The binder, a nanobody, covered a largely hydrophobic patch of strands on a DUF2950 domain-containing protein from Paraburkholderia. Loops rimmed the patch, one of them presenting a neighbouring tyrosine and histidine.

Target sequence: MMGQDASPDDAYHGYHYRILSAQGPHAPGGARSYVQQDMLTEGFALIAWPADYGKTGLTTFIVNQDGQLYQKNLGRQTARVAESIRSFDPDSSWQNVVP

Starting nanobody: QVQLVESGGGLVQAGGSLRLSCAVSGRTSDTLISGWFRQAPGKEREFVAGIEVSTGSLYVADSAKGRFTISRDNAKNSVYLQMDSLKPEDTALYYCAALVLFREPRTGIVVLAFYWGQGTQVTVSS

Folding the sequences together gives this model.
Amino acid sequence: MMGQDASPDDAYHGYHYRILSAQGPHAPGGARSYVQQDMLTEGFALIAWPADYGKTGLTTFIVNQDGQLYQKNLGRQTARVAESIRSFDPDSSWQNVVP
Amino acid sequence: QVQLVESGGGLVQAGGSLRLSCAVSGRTSDTLISGWFRQAPGKEREFVAGIEVSTGSLYVADSAKGRFTISRDNAKNSVYLQMDSLKPEDTALYYCAALVLFREPRTGIVVLAFYWGQGTQVTVSS
């Protein structure tokens, strides 16, 4: 119920999100930073995860600037795991989501 | 429904300037990032510039750095691309884009997706 007008943008529909400033070896082009001179000039990506795992969602998403979207169920520790994810790195454990 | 309407494209000589505008409507409170992509004939679509709606953080591709400036009018849910020092290689169809996150009301499924407008043509003659 808190996901509508009362929530900030970063908790839309029961999800949190964070900009990722790097990509890992499983991303197109391999591992690299998106940051140059403290600015995201080399690209960007984003992770979105349920604010209340099991109640607001089960699936965590990662997407890059080219719209390549992946999903994964990170389990009951989703918030902790999502907070530790710092790069767009869609290895074989992530499922590609075709639009 | 997310609708993106671009304007401001046209024909300009090298060294000139254009200002592109994009009005974003529908799910504007669900838009995380809005910005611009471009596609030249025979090439893949490439990212140009973007802005995170909640923070105002900017993302600008190297090809546009120093020449293009992205900005946003929060009251109008509009994003702009000021294009200066235009070169023939900037010739492309420029798309406004929005990355949107929402919960589909009928199914409860969470959607994270890019939406694009129909594009506005920029042609830079030498």

All structures here were computed, and every statement about binding is a prediction drawn from a modelled interface, not a measurement. Residues are numbered sequentially along each chain, without an antibody scheme. Every swap was made in the binder, on the best design so far, called the working design.

## Mutant 1: S54R/V110A

With S54R/V110A, the binder was expected to bind more tightly. In CDR2, position 54 traded a hydrogen bond to target Y17 for packing against target Y12. In CDR3, the smaller A110 kept target Y15 but lost F61. Binder D30 and D62 also gained backbone hydrogen bonds to target Y12 and T41, respectively. Neither swap could be credited alone, and both entered the working design.

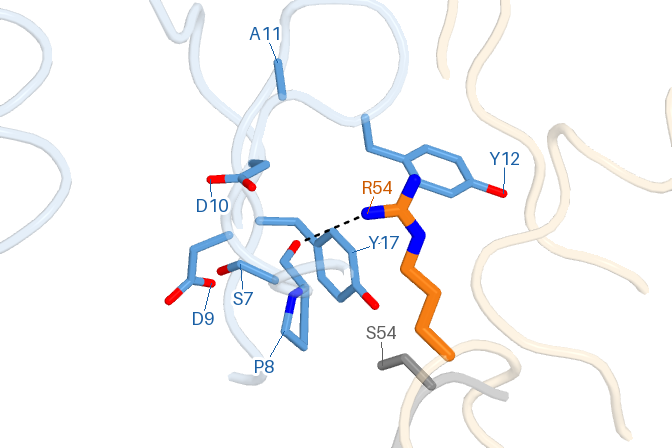
S54R near target Y12 and Y17, with the old side chain gray, the new one orange and target residues blue. Only one of the repeated predictions is pictured each time, with dashes for its possible hydrogen bonds; only those that persist from model to model count as bonds in the text.

## Mutant 2: S29T/R103L

Carrying S29T/R103L, the binder was predicted to be weaker than the working design. T29 added a backbone hydrogen bond to target H13, but leucine could not replace the arginine's hydrogen bonds to the backbone of target H13 and T56. That loss seemed the likelier cause, and neither swap was kept.

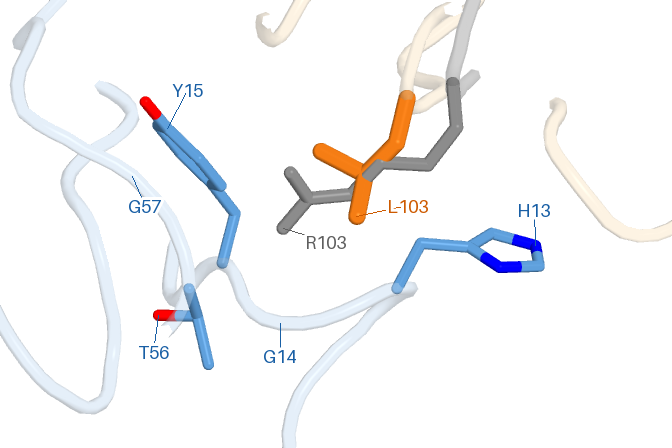
R103L beside target H13, Y15 and T56.

## Mutant 3: L32R

L32R left the nanobody a far weaker binder in the prediction. This CDR1 leucine had nestled against target Y12, Y17 and L46, whereas arginine kept only the tyrosines. Placing a charge in so hydrophobic a site was probably costly, and leucine stayed.

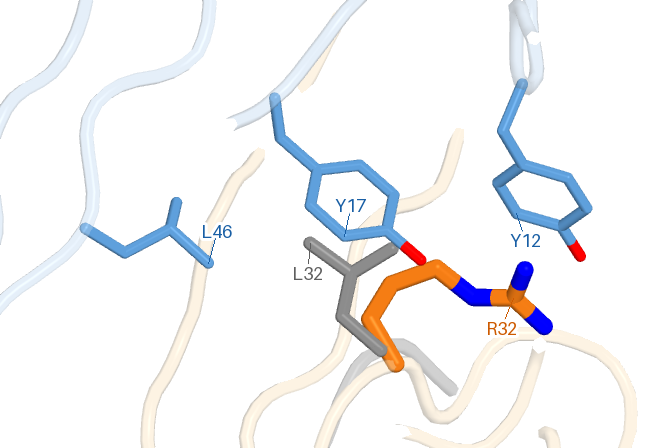
L32R among target Y12, Y17 and L46.

## Mutant 4: D30N/F114T

Carrying D30N/F114T, the binder was modelled to bind much like the working design, which stayed unchanged. N30 in CDR1 still hydrogen-bonded to and rested against target H13, though its backbone bond to Y12 went. In CDR3, F114 had covered target V63, Q65 and G67, while threonine only grazed G67. New packing elsewhere, including binder I33 against target L46, may have compensated.

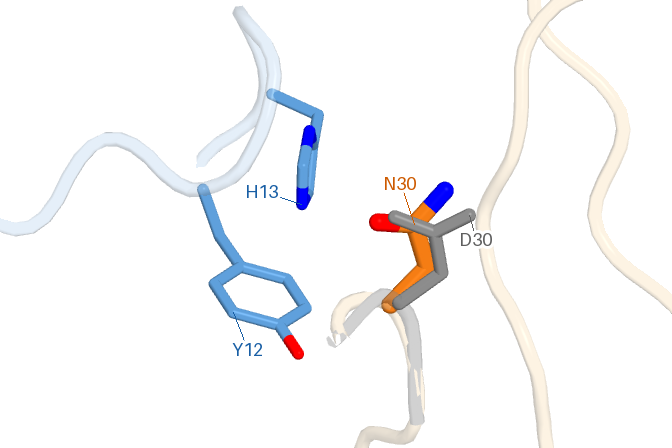
D30N beside target Y12 and H13.

## Mutant 5: L112W

With L112W, the binder was expected to bind much less tightly. The CDR3 leucine had sat on the target's strands at F61, V63 and L69. Tryptophan kept F61 but met target Y15 and A48 in place of the others, and binder L101 lost target Y12. The bulky ring probably fitted poorly and disturbed its neighbours, and the swap was dropped.

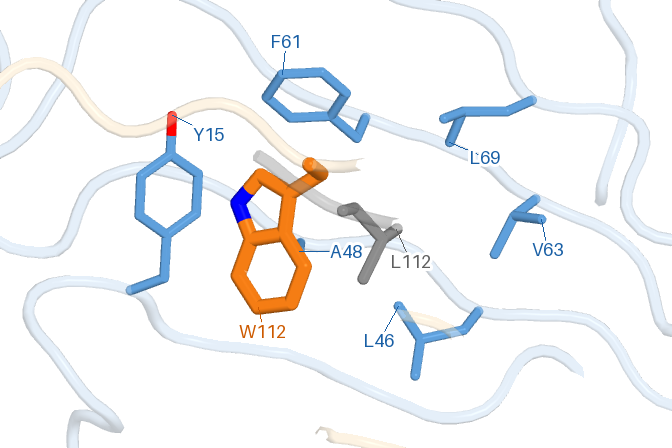
L112W with target Y15, A48, F61, V63 and L69.

## Mutant 6: T31A

Carrying T31A, the nanobody was predicted to be about as strong a binder as the working design. This CDR1 position lost its backbone hydrogen bond to target Y12 and now only brushed that residue, suggesting that the bond contributed little. T31 was retained.

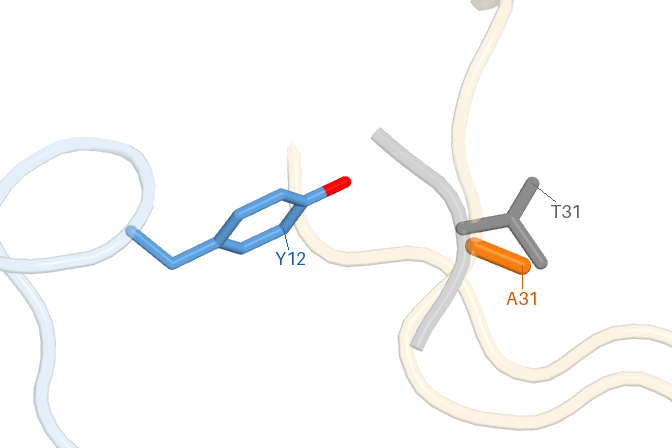
T31A next to target Y12.

## Mutant 7: E52L/R54S

E52L/R54S left a binder computed to be weaker, and was not kept. In CDR2, L52 lay against target Y17 and I19 but lacked the glutamate's hydrogen bond to Y17, while S54 regained its own bond there and left target Y12. Binder L32 also lost target L46, and binder D62 its backbone bond to target T41, so the cost may have been spread widely.

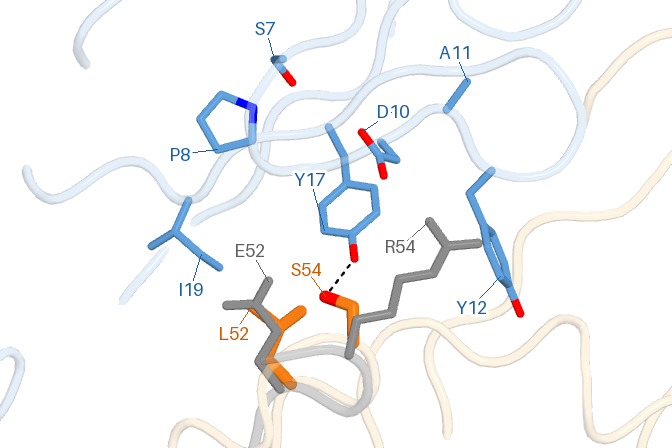
E52L and R54S near target Y12, Y17 and I19.

## Mutant 8: D30S/F114G

Carrying D30S/F114G, the binder was predicted to bind worse than the working design. S30 preserved the hydrogen bonds to target Y12 and H13 but no longer packed against the histidine. Glycine at 114 gave up target V63, Q65 and G67. Either loss of packing could have mattered, and both swaps were discarded.

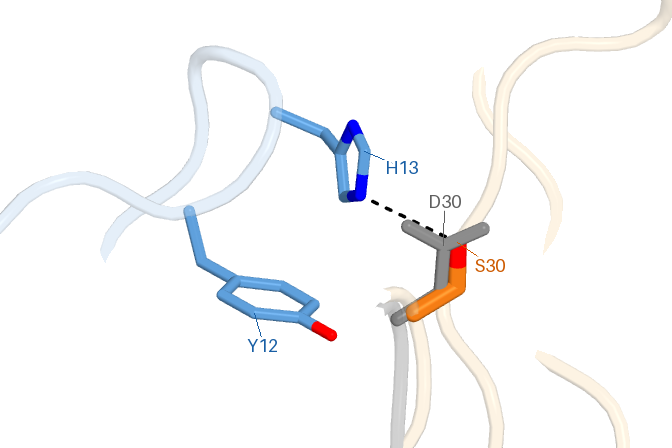
D30S beside target Y12 and H13.

## Mutant 9: V100R

With V100R, the binder was expected to bind more tightly. Neither valine nor arginine at this CDR3 position made lasting contact with the target, so the contacts did not explain the gain. An effect on loop shape or overall charge was possible. R100 joined the working design.

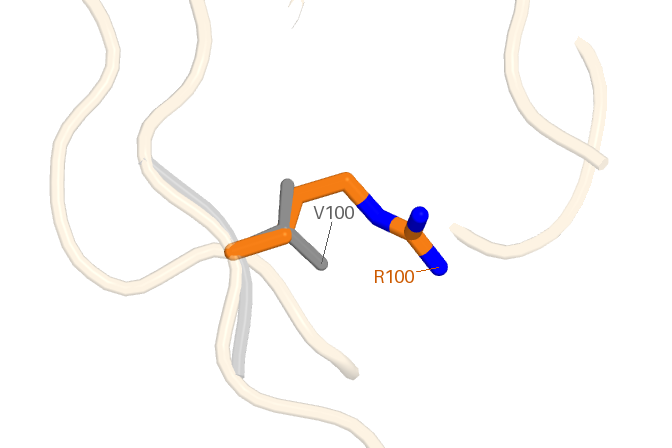
V100R, with no target residue near enough to be drawn.

## Mutant 10: L32F/L99I

Carrying L32F/L99I, the binder was predicted to be far weaker than the working design. F32 still met target Y12, Y17 and L46, and I99 in CDR3 still met target V63. In the framework, however, F47 lost target Q65 and D62 lost its bond to target T41. The larger ring or the altered branching may have shifted how the binder sat. Both leucines stayed.

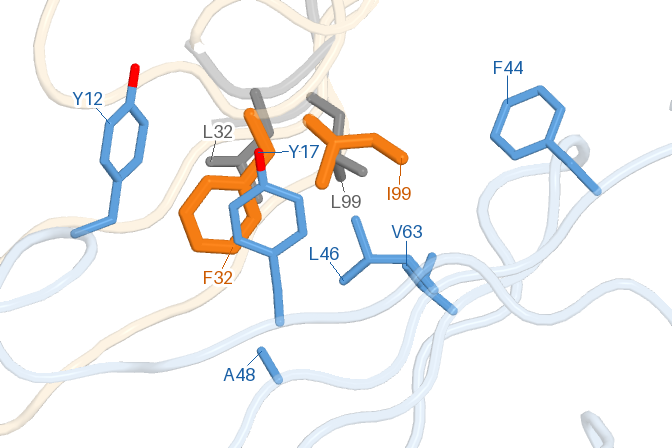
L32F and L99I with target Y12, Y17, L46 and V63.

## Mutant 11: E52Y/R54K

E52Y/R54K left an about equally good binder in the model. Y52 leaned on target Y17 and I19 without the glutamate's hydrogen bond. K54, replacing an arginine that by now only skimmed the target, packed against target Y17 and bonded to its backbone. Gains and losses may have cancelled, and the working design stood.

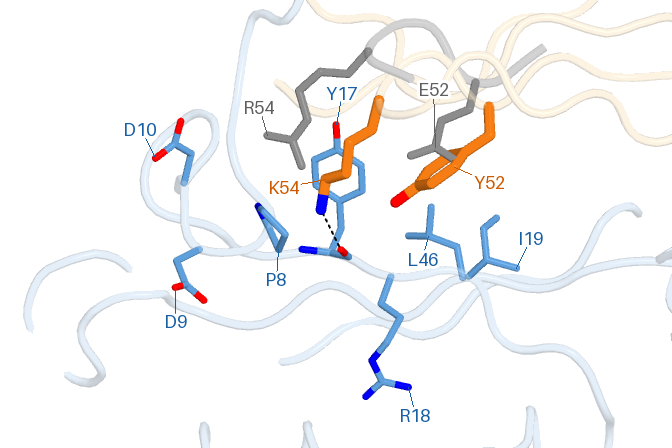
E52Y and R54K near target Y17 and I19.

## Mutant 12: D30E/I33G

Carrying D30E/I33G, the binder was computed to bind far worse than the working design. E30 stayed against target H13 but exchanged its hydrogen bond there for a backbone bond to target Y12. Glycine removed the packing of binder I33 against target F44, plausibly leaving a gap and loosening CDR1, though its effect was not isolated. The pair was dropped.

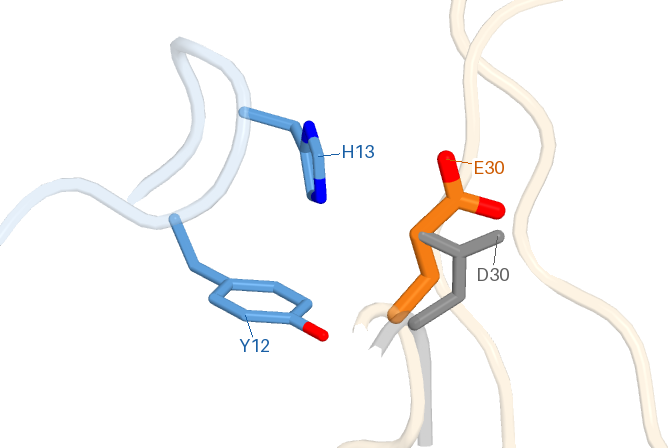
D30E beside target Y12 and H13.

## Mutant 13: L101I/A110V

With L101I/A110V, the binder was expected to bind less tightly. I101 kept target Y12 and Y15, and V110 recovered target F61, yet binder F114 lost target V63 and binder D62 its bond to target T41. These beta-branched side chains may have changed how CDR3 settled. Neither was carried forward.

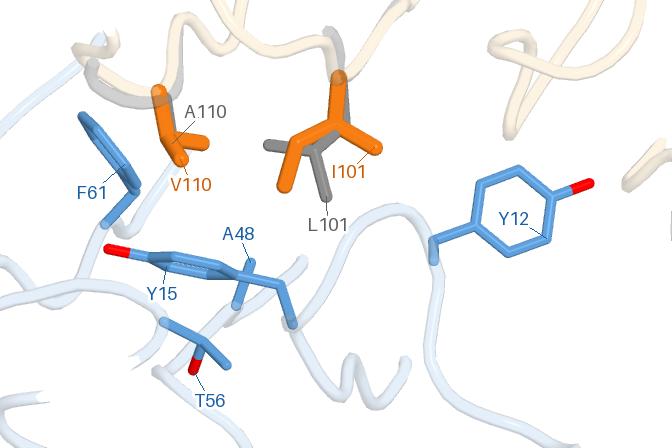
L101I and A110V with target Y12, Y15 and F61.

## Mutant 14: Y59L/L112F

Carrying Y59L/L112F, the nanobody was predicted to be a weaker binder than the working design, and was set aside. In CDR2, L59 kept target L40 and exchanged I19 for F44. F112 added target L46 and A48 to the leucine's partners. Wider contact need not mean better fit: as with tryptophan, a ring at 112 may have crowded the site.

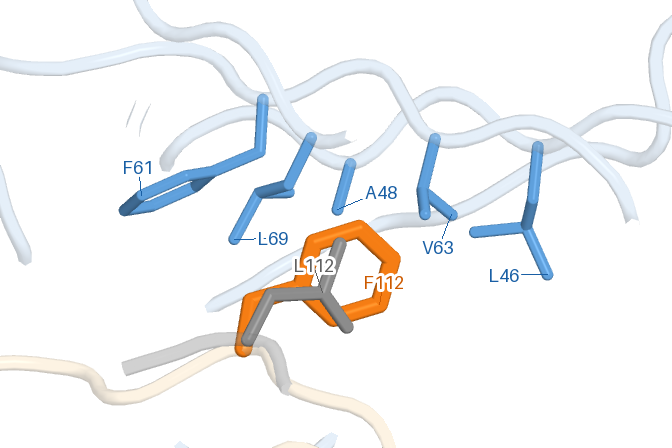
L112F against target L46, A48, F61, V63 and L69.

## Mutant 15: R103M

R103M left the binder weaker in the prediction. Methionine is long and flexible but lacks arginine's hydrogen-bond donors, and the bonds to the backbone of target H13 and T56 vanished. Binder D30 also lost its bond to H13. This lone swap supported a polar anchoring role for R103, which stayed.

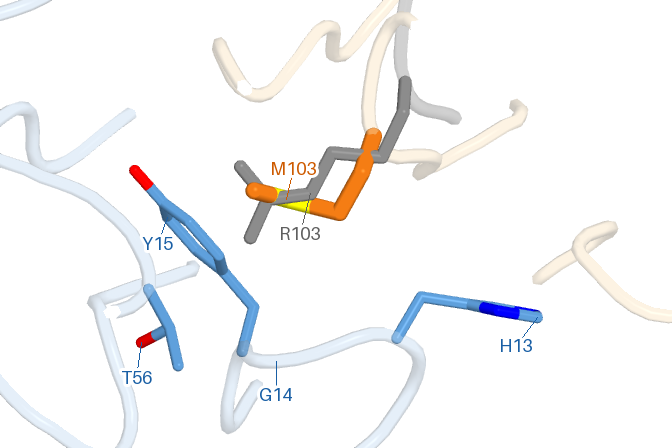
R103M near target H13, Y15 and T56.

## Mutant 16: D30N/R103Y

Carrying D30N/R103Y, the binder was modelled to bind worse than the working design. N30 kept its hold on target H13, and Y103 bonded to the backbone of target H13 and T56 while adding packing. However, binder S29 and T31 lost backbone bonds to target Y12, as did binder D62 to target T41. Accommodating the rigid ring, or losing the charge at 103, may have been costly. Neither swap was kept.

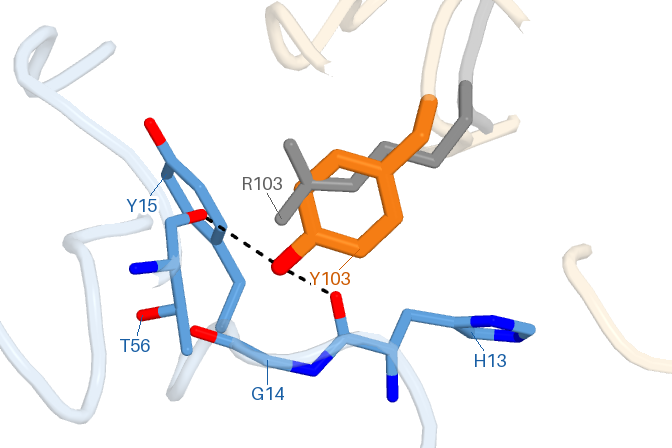
R103Y beside target H13, Y15 and T56.

## Mutant 17: I33T/F114T

With I33T/F114T, the binder was expected to bind much less tightly, and the pair was discarded. T33 lost firm contact with target F44, while T114 left target V63 and scarcely reached G67. Because F114T had been tolerated in mutant 4, suspicion fell on I33T, although the backgrounds differed.

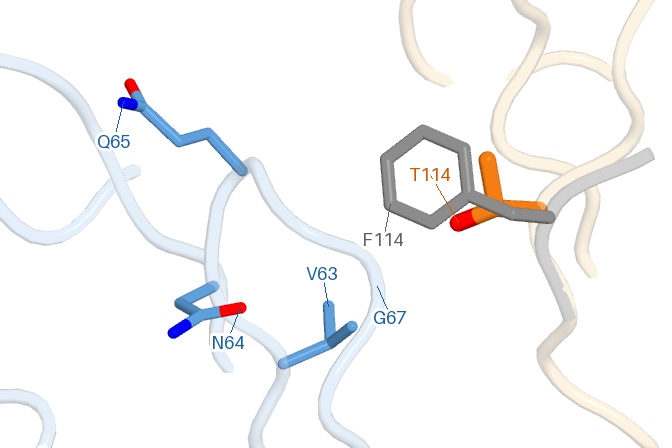
F114T near target V63, Q65 and G67.

## Mutant 18: R54A/Y59I

Carrying R54A/Y59I, the binder was predicted to be stronger than the working design. Alanine replaced a long arginine that had only brushed target D9 to Y12 and Y17. I59 kept target L40 and moved from I19 to F44. Shedding a loose side chain, fitting a compact one against the hydrophobic loop residues, or both may have helped. Both swaps entered the working design.

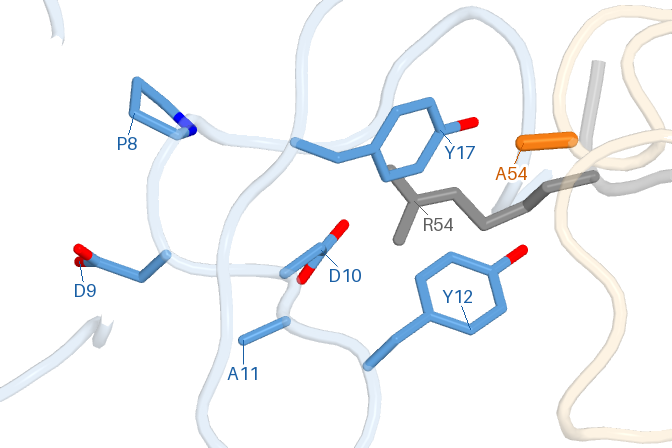
R54A near target D9, D10, A11, Y12 and Y17.

## Mutant 19: D30S/I59Y

D30S/I59Y left a binder computed to be weaker. S30 kept the hydrogen bond to target H13 and gained a backbone bond to Y12, but again lost packing against the histidine. Y59 returned from target F44 to I19. Either change could have been responsible, and neither was kept.

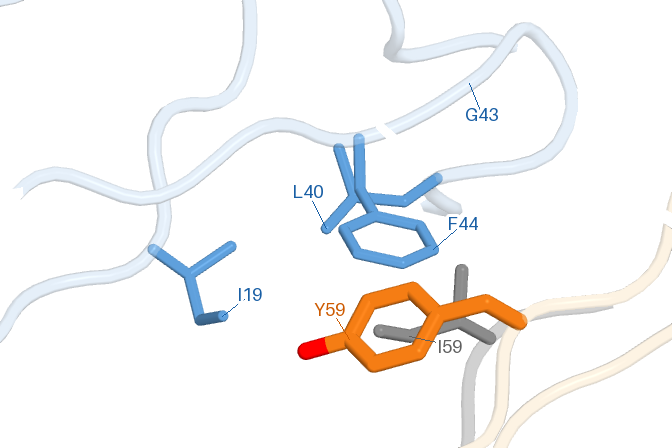
I59Y with target I19, L40 and F44.

## The final design and what the target wanted

The best design was mutant 18, carrying S54A/Y59I/V100R/V110A relative to the start, and it was predicted to bind far better than the starting nanobody.

Final sequence: QVQLVESGGGLVQAGGSLRLSCAVSGRTSDTLISGWFRQAPGKEREFVAGIEVATGSLIVADSAKGRFTISRDNAKNSVYLQMDSLKPEDTALYYCAALRLFREPRTGIAVLAFYWGQGTQVTVSS

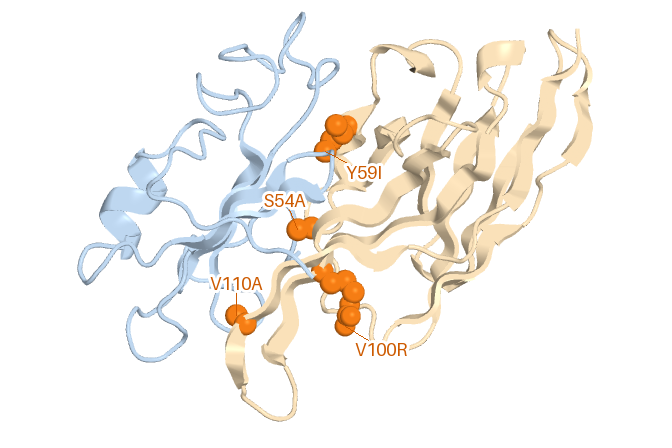
The final complex, with the target pale blue, the binder pale orange and the side chains changed by S54A/Y59I/V100R/V110A as orange spheres.

The predictions favored a binder with a closely fitted aliphatic core: L32 against target Y12, Y17 and L46, I33 against target I19 and F44, and L112 against target F61, V63 and L69, supported by binder L99 and L101. At the rim, they favored R103 bonding to the backbone of target H13 and T56, and a residue such as D30 that both bonded to and packed against H13. Alanine at binder positions 54 and 110 and isoleucine at 59 were favored within paired swaps, and arginine at 100 on its own, without steady contact. Binder positions 31, 52 and 114 appeared to allow some variation.

The predictions disfavored designs with a charge or ring at binder position 32, a small or polar residue at 33, an aromatic at 112, or an uncharged replacement at 103. They rewarded neither added bulk nor extra contacts reliably, which suggested that matching this surface's shape mattered more than touching more of it.